The target is a RelE/ParE family toxin of a type II toxin-antitoxin system from Duganella.

Target sequence: MTLPITFDPAATADVVDAVHWYEGQRKGLGARFYAEMTRVVKLAAAHPLRYPLTQSDIRRISLHRFPYSIYFRVEPKRLVVLAVFHARRNPSRLTP

Starting nanobody, numbered sequentially along the chain: QVQLVESGGGLVQPGGSLRLSCAASGFTFIEIAIGWYRQAPGKQRELVARFLNGRPIGYADSVKGRFTISGDNAKNTVYLQMNSLKPEDTAVYYCNALLLDLGNSPSPKFYWGQGTQVTVSS

In silico complex, binder last:
Amino acid sequence: MTLPITFDPAATADVVDAVHWYEGQRKGLGARFYAEMTRVVKLAAAHPLRYPLTQSDIRRISLHRFPYSIYFRVEPKRLVVLAVFHARRNPSRLTP
Amino acid sequence: QVQLVESGGGLVQPGGSLRLSCAASGFTFIEIAIGWYRQAPGKQRELVARFLNGRPIGYADSVKGRFTISGDNAKNTVYLQMNSLKPEDTAVYYCNALLLDLGNSPSPKFYWGQGTQVTVSS
């Protein structure tokens, strides 16, 4: 069973920033980032309690091919994406 | 088809003001990020101000306090009010729309206007 997904305005802004940044680096890279982000959010919505808490009721899932993590909260009737953040350290964690 | 048409550019003295307009057509508001970008000769295009679903959500540090983004839904138009203009603000200003169907579609849609020249002569 997959929860409906909602993005907070701040998380939407995070996504917009990342998509524009990657597209500016190489044509099509923003779309690849967005496709991977979408796949990962859907995976979290299908298995919402699988992913570890970081603080309070906030959970995290990381993208595979980009140095980003998605922070979300699980509510009884939906998954709310709170942030889409770049990893701040260690470039060896990810490759495009 | 989405179309974006910028207007309001021109030549202005330092300290002056201009108001740019971005008239949009061919879309409905679904998670739409509309923003102003600028590109000076020999430089990369940079974000100036961003508008999301009727709210300002970001300004470049170099323009904070001087530029204001706003919108008029009845006219389907986004504005950039530029005050206290400096020679460093000289650039082609572009309007951009990024249409996202968050959580549903894996495909973003990018639309750019043709740009409007702003020149601040010292």

All structures and binding changes here are computed predictions, and none has been confirmed by measurement.

Step 1. Does L100V+N104K, in the binder's CDR3, improve predicted recognition over the starting design, our initial baseline?

Result: No, it worsens. Val100 still rests against target Tyr34, and Lys104 keeps the backbone hydrogen bond to target Lys42. The contacts leave the loss unexplained, though valine offers less hydrophobic surface and neighboring lysines could repel.

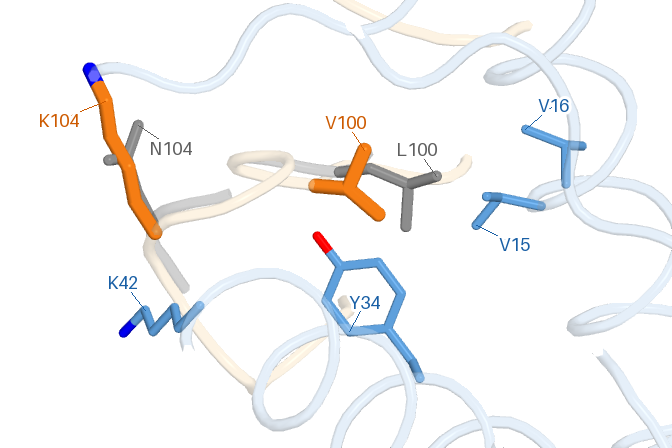
L100V+N104K near target Tyr34 and Lys42, with old side chains gray, new ones orange and target residues blue. These views use one predicted model apiece and draw its polar contacts as dashes; the text counts only contacts that most of the models share.

Step 2. Claim: the CDR3 variant L98I+P106E and the baseline are predicted to bind about equally. True or false?

Result: True, so the baseline stays. Glu106 retains proline's contacts with target Ala35 and Thr38 and adds a salt bridge to Arg39. Ile98, however, trades the hydrophobic target residues Val16 and Val19 for His20. Gain and loss may cancel.

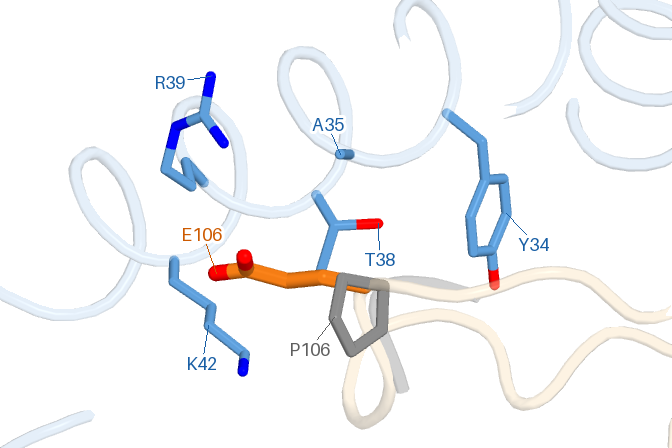
P106E beside target Ala35, Thr38 and Arg39.

Step 3. Would N104F+F110Y, both in CDR3, be a setback for predicted binding?

Result: Yes, it worsens. In the baseline, Asn104 bonds through its backbone to target Lys42, and Phe110 lies against target Val19, His20 and Glu23. The variant cannot be placed reliably, so neither the new ring nor the added hydroxyl can be singled out.

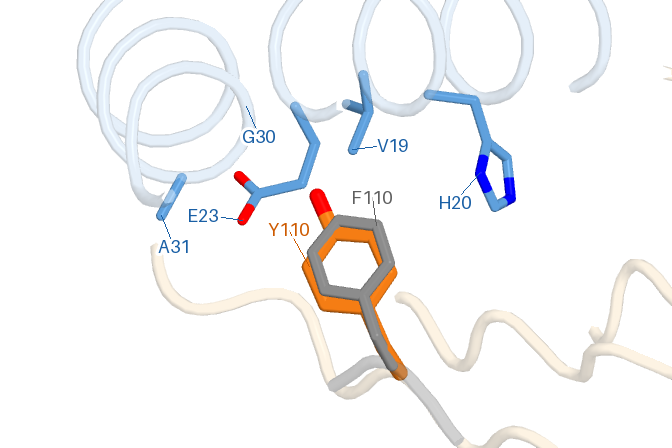
F110Y near target Val19, His20 and Glu23.

Step 4. What happens to predicted binding with D101S+L102I in CDR3?

Result: It gets weaker. Leu102 contacts target Phe7, Thr12 and Tyr34, whereas Ile102 keeps only Phe7. The backbone hydrogen bonds from binder positions 101, 102 and 105 to Tyr34 also disappear. Isoleucine branches closer to the backbone and may distort this loop, although Ser101 could contribute.

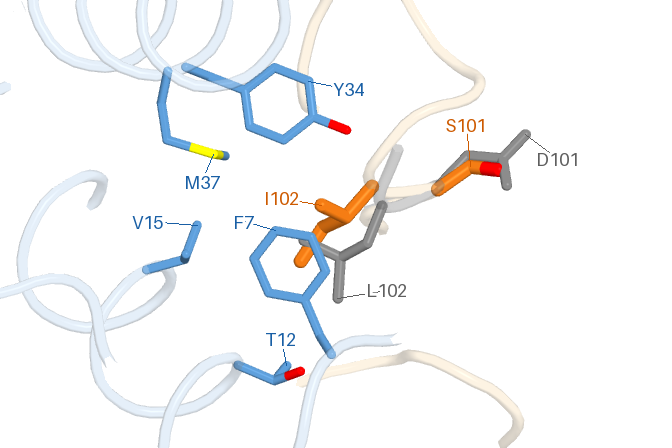
D101S+L102I near target Phe7, Thr12 and Tyr34.

Step 5. Does E31M+F110M, spanning CDR1 and CDR3, confer better recognition in the model?

Result: No, it is essentially unaffected, and the baseline stays. Binder Glu31 only grazes target Thr12, and its methionine replacement finds no lasting partner. Met110 keeps target His20 and Glu23 but loses Val19, suggesting that position 110 can do without an aromatic ring.

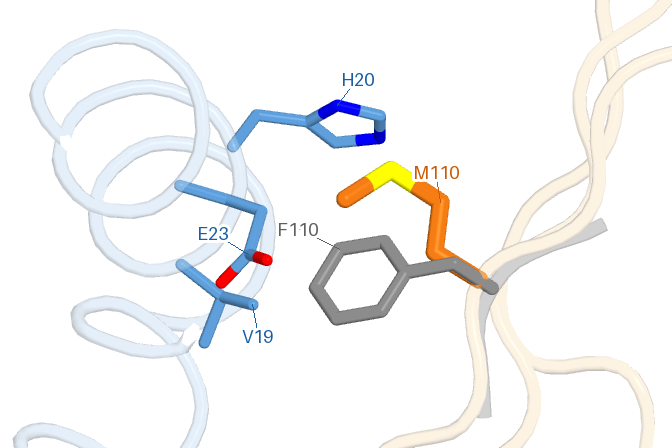
F110M beside target Val19, His20 and Glu23.

Step 6. Claim: L100P+P108I, in CDR3, leaves predicted binding about equal to the baseline's. True or false?

Result: False; the variant is predicted to bind worse. Baseline Leu100 and Pro108 both lean on target Tyr34, with Pro108 also reaching Ala31. No dependable arrangement emerges for the variant. Proline restricts the backbone, so adding one and removing another could reshape the loop.

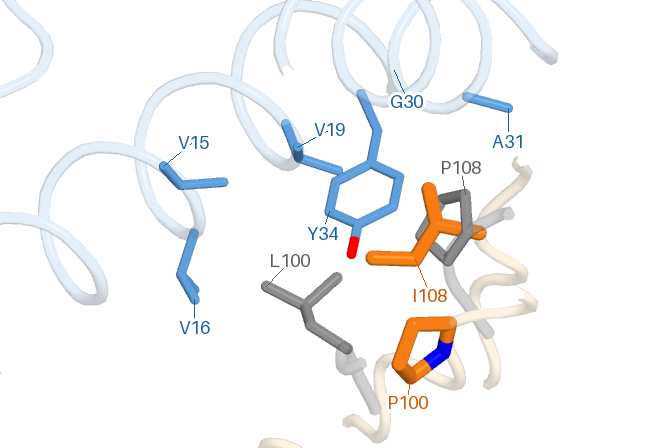
L100P+P108I near target Ala31 and Tyr34.

Step 7. Would L52F in CDR2 plus D101E in CDR3 cost this binder ground in the model?

Result: Yes, predicted binding worsens. Phe52 meets target Thr12 as leucine does, and Glu101 preserves the backbone bond to target Tyr34. However, binder Ser105 loses its bond to Tyr34, and Pro106 leaves target Ala35. The larger side chains may unsettle the fit without gaining partners.

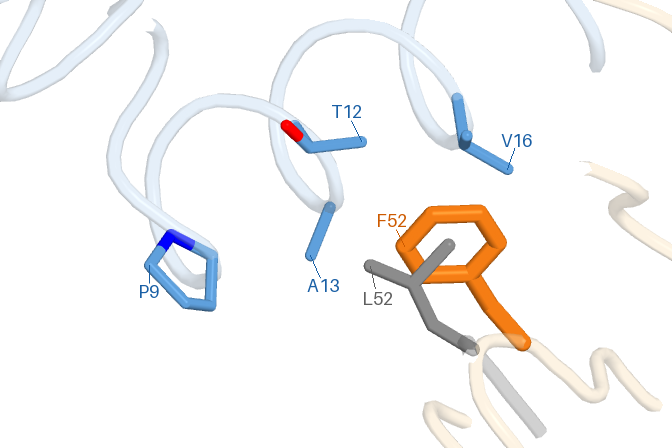
L52F near target Thr12, Ala13 and Val16.

Step 8. What happens to predicted binding if we go with D101M+P106A in CDR3?

Result: Nothing much, so the baseline stays. Met101 keeps the backbone bond to target Tyr34, which suggests that aspartate's charge is dispensable. Ala106 gives up proline's contacts with target Ala35 and Thr38. Binder Leu102 and Ser105 also lose interactions with Tyr34, perhaps partly offset by a new backbone bond from Asn104.

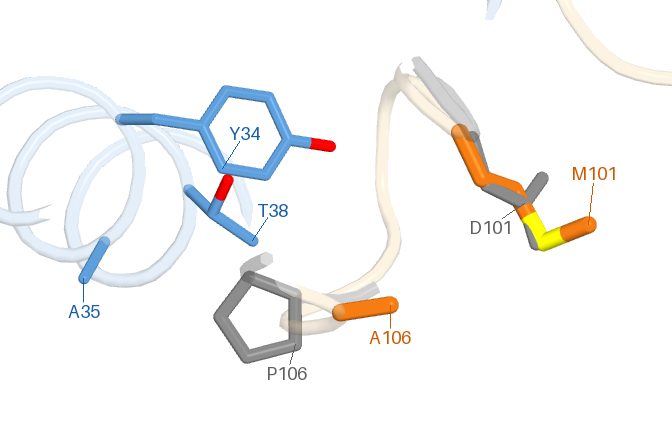
D101M+P106A near target Tyr34, Ala35 and Thr38.

Step 9. Does the CDR3 pair L100W+G103V improve predicted recognition?

Result: No, it worsens, and the binding geometry becomes uncertain. In the baseline, Leu100 sits against target Tyr34, while Gly103 skims target Ile5, Phe7, Tyr34 and Lys42. Tryptophan may be too bulky, or the loop may need glycine's small size and flexibility.

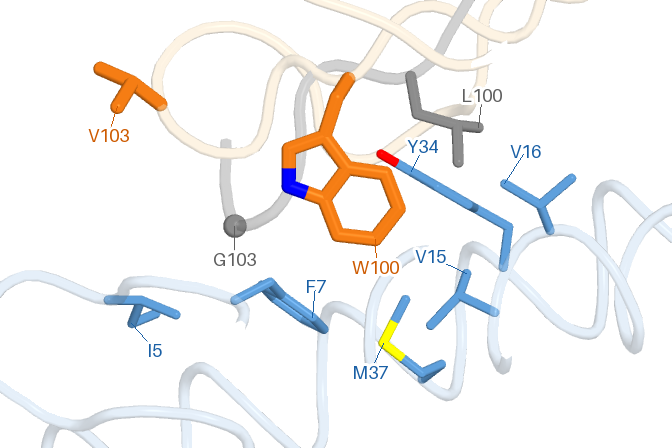
L100W+G103V near target Ile5, Phe7, Val16 and Tyr34.

Step 10. Claim: I57P in CDR2 plus P108I in CDR3 gives about the same predicted binding as the baseline. True or false?

Result: False; the variant is predicted to bind better and becomes the baseline. Position 57 loses its faint contact with target Ala13, while Ile108 keeps Tyr34 but leaves Ala31. The binder shifts: its Leu47 and Arg50 gain packing against target His20 and Asp17, respectively, and Asn104 bonds to the backbone of target Ile5. Binder Leu52 leaves target Thr12, and the hydrogen bonds from Asn96 to target His20 and Ser105 to Tyr34 disappear.

The benefit may come from this repositioning, and neither replacement can claim it alone. Since P108I is tolerated here, Pro100 becomes the likelier problem in step 6.

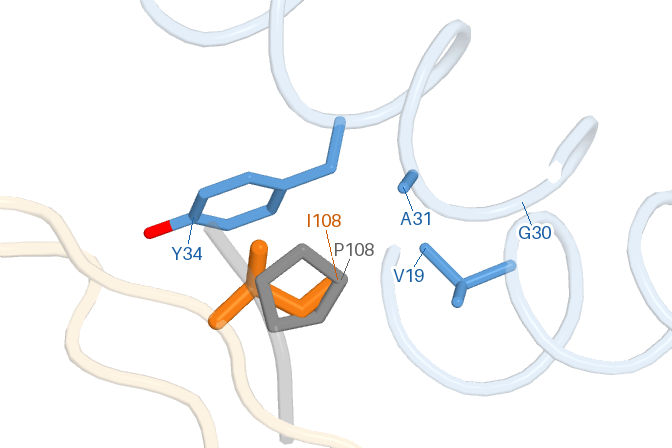
P108I near target Val19, Ala31 and Tyr34.

Step 11. Would L52Y in CDR2 plus I108V in CDR3 set predicted binding back?

Result: Yes, it worsens. Tyr52 adds target Thr12 to leucine's partners, Ala13 and Val16, and Val108 touches target Ala31 as well as Tyr34. But binder Leu102 loses target Val15, and the hydrogen bonds from Asn104 to target Ile5 and Ser107 to Tyr34 vanish. Local gains seem to come at the expense of CDR3's wider fit.

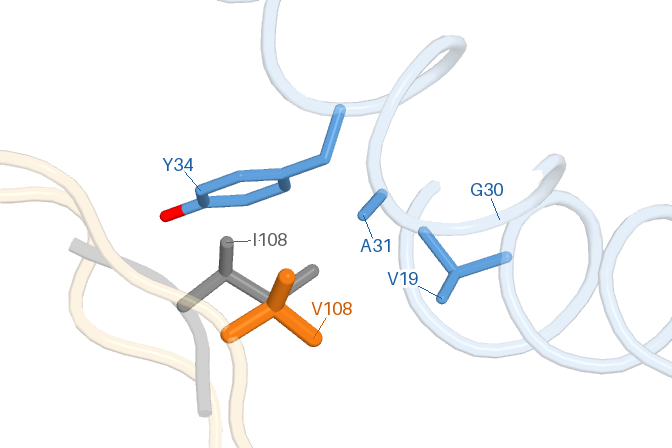
I108V beside target Ala31 and Tyr34.

Step 12. What does L100R+F110R, in CDR3, do to predicted binding?

Result: It gets much weaker, with no trustworthy placement of the binder. Baseline Leu100 covers target Val16 and Tyr34, and Phe110 covers target Val19, Glu23 and Ala31. Although arginine could in principle pair with Glu23, these surfaces are largely nonpolar, and burying charges there is probably costly.

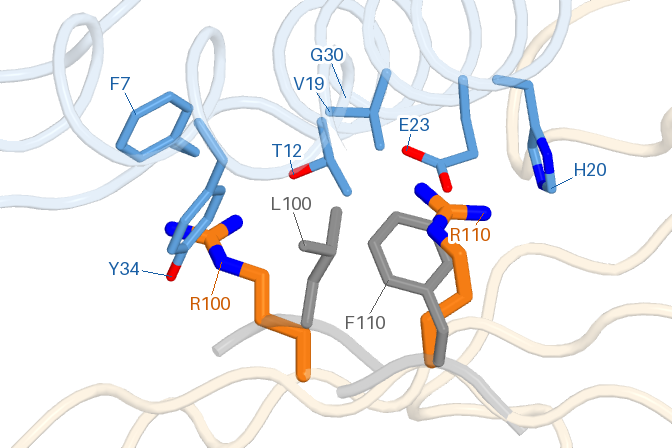
L100R+F110R laid onto the baseline's pose, near target Val19, Glu23 and Tyr34.

Step 13. Does N53F in CDR2 plus I108V in CDR3 confer improved recognition in the model?

Result: No, it worsens. Neither asparagine nor phenylalanine at 53 engages the target steadily, and Val108 again adds target Ala31. Binder Leu102 swaps target Thr12 for Thr38, while Leu47 and Arg50 lose their packing against target His20 and Asp17. Both variants with Val108 fare worse, hinting that isoleucine's extra carbon matters, though valine is never tested alone.

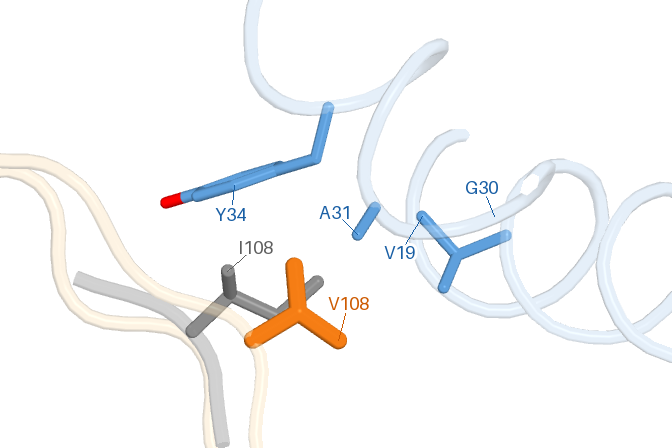
I108V near target Val19, Ala31 and Tyr34.

Step 14. Claim: the CDR3 variant L100W+F110S matches the baseline in predicted binding. True or false?

Result: False; it is predicted to bind far worse, and its position on the target is unresolved. Serine is probably too small and polar to replace Phe110 over target Val19, Glu23 and Ala31. Tryptophan may crowd Leu100's site at target Val16 and Tyr34, consistent with step 9.

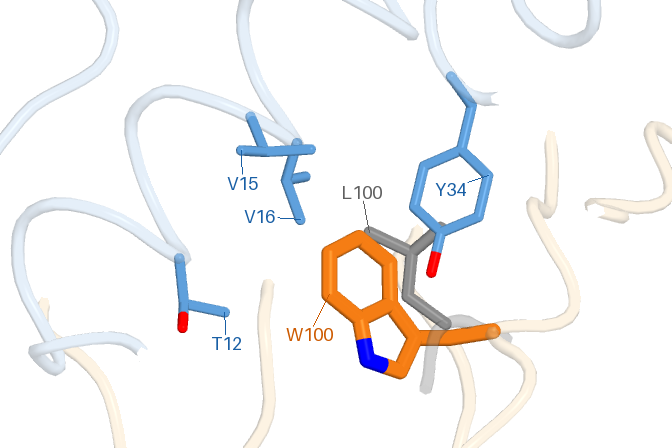
L100W near target Val15, Val16 and Tyr34.

Step 15. Would L100M+D101L, in CDR3, be a move backward for predicted binding?

Result: No, a move forward, and it becomes the baseline. Met100 keeps target Val16 and Tyr34 and also reaches Val15, plausibly because its unbranched chain fits farther along this hydrophobic surface. Leu101 preserves the backbone bond to Tyr34 while removing a charge nearby. Either could help, despite binder Arg50 losing its packing against target Asp17.

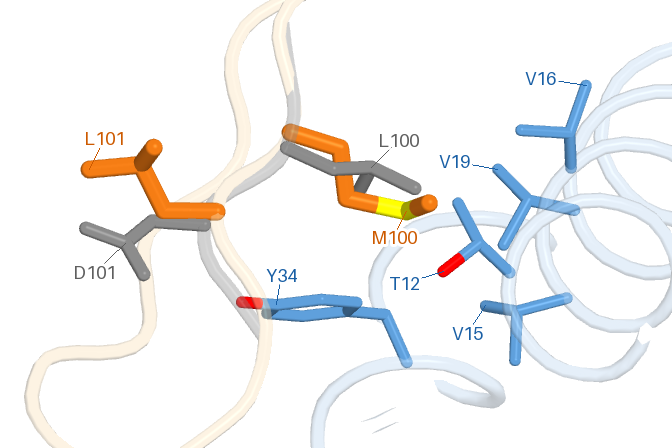
L100M+D101L beside target Val15, Val16 and Tyr34.

Step 16. What happens to predicted binding with A33S in CDR1 plus F110I in CDR3?

Result: It improves, and both replacements are kept. Ser33 retains alanine's contact with target Val16, and its hydroxyl allows a hydrogen bond to His20. Ile110 holds target Glu23 and exchanges Val19 for Ala31. Binder Leu102 loses target Val15, but framework Gln44 gains hydrogen bonds to target Gln25, and Asn104 bonds to the backbone of target Leu3. The added polar contacts may explain the gain, though the replacements are not tested separately.

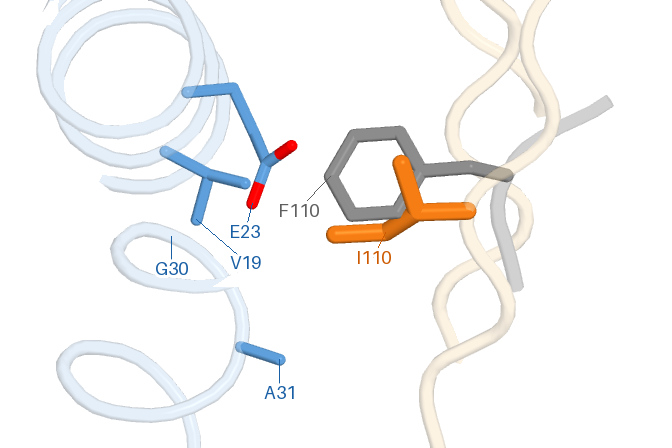
F110I near target Val19, Glu23 and Ala31.

The best design overall carries A33S+I57P+L100M+D101L+P108I+F110I. It is predicted to bind far better than the starting nanobody, with a confidently modelled interface.

Final sequence: QVQLVESGGGLVQPGGSLRLSCAASGFTFIEISIGWYRQAPGKQRELVARFLNGRPPGYADSVKGRFTISGDNAKNTVYLQMNSLKPEDTAVYYCNALLMLLGNSPSIKIYWGQGTQVTVSS

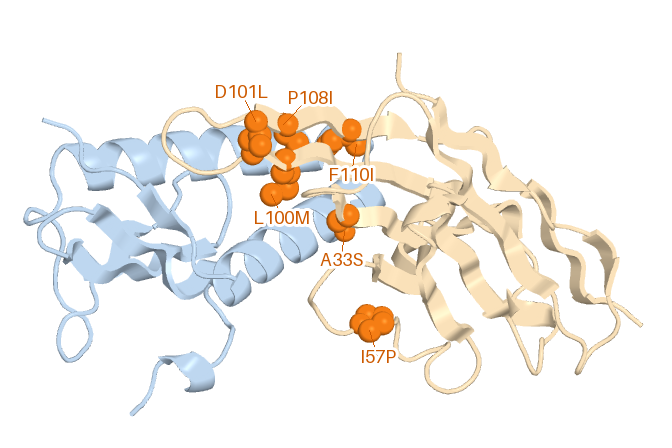
The final complex, with the target pale blue, the binder pale orange and side chains that differ from the start as orange spheres.

For this target, the predictions favor a hydrophobic CDR3 gathered around target Tyr34. Binder Met100, Leu102, Pro106 and Ile108 surround that ring, while the backbone at 101 and 107 hydrogen-bonds to it. Position 100 appears to suit a flexible, medium-sized nonpolar side chain that reaches target Val15 and Val16. Leucine at 102 covers target Phe7 and Thr12, and isoleucine suits 108. Position 110 accepts several nonpolar side chains, while 101 and 106 tolerate varied chemistry.

Along the target helix bearing Val16 and His20, the favored pattern mixes packing with polar bonds. Binder Leu52 and Leu98 supply nonpolar surface, Ser33 and Tyr37 hydrogen-bond to His20, and Arg50 forms a salt bridge with target Asp17. At the edges, binder Asn104 bonds to the backbone of target Leu3 and Ile5, Gln44 to target Gln25, and Trp112 to target Glu23.

The predictions disfavor variants with valine, proline, tryptophan or arginine at binder position 100, arginine, serine or tyrosine at 110, aromatic rings at 52, isoleucine at 102, lysine or phenylalanine at 104, and valine at 103 or 108. Because every replacement is tested with a partner, these cautions are inferences, strongest where a pattern repeats, as with Trp100, Val108 and rings at 52.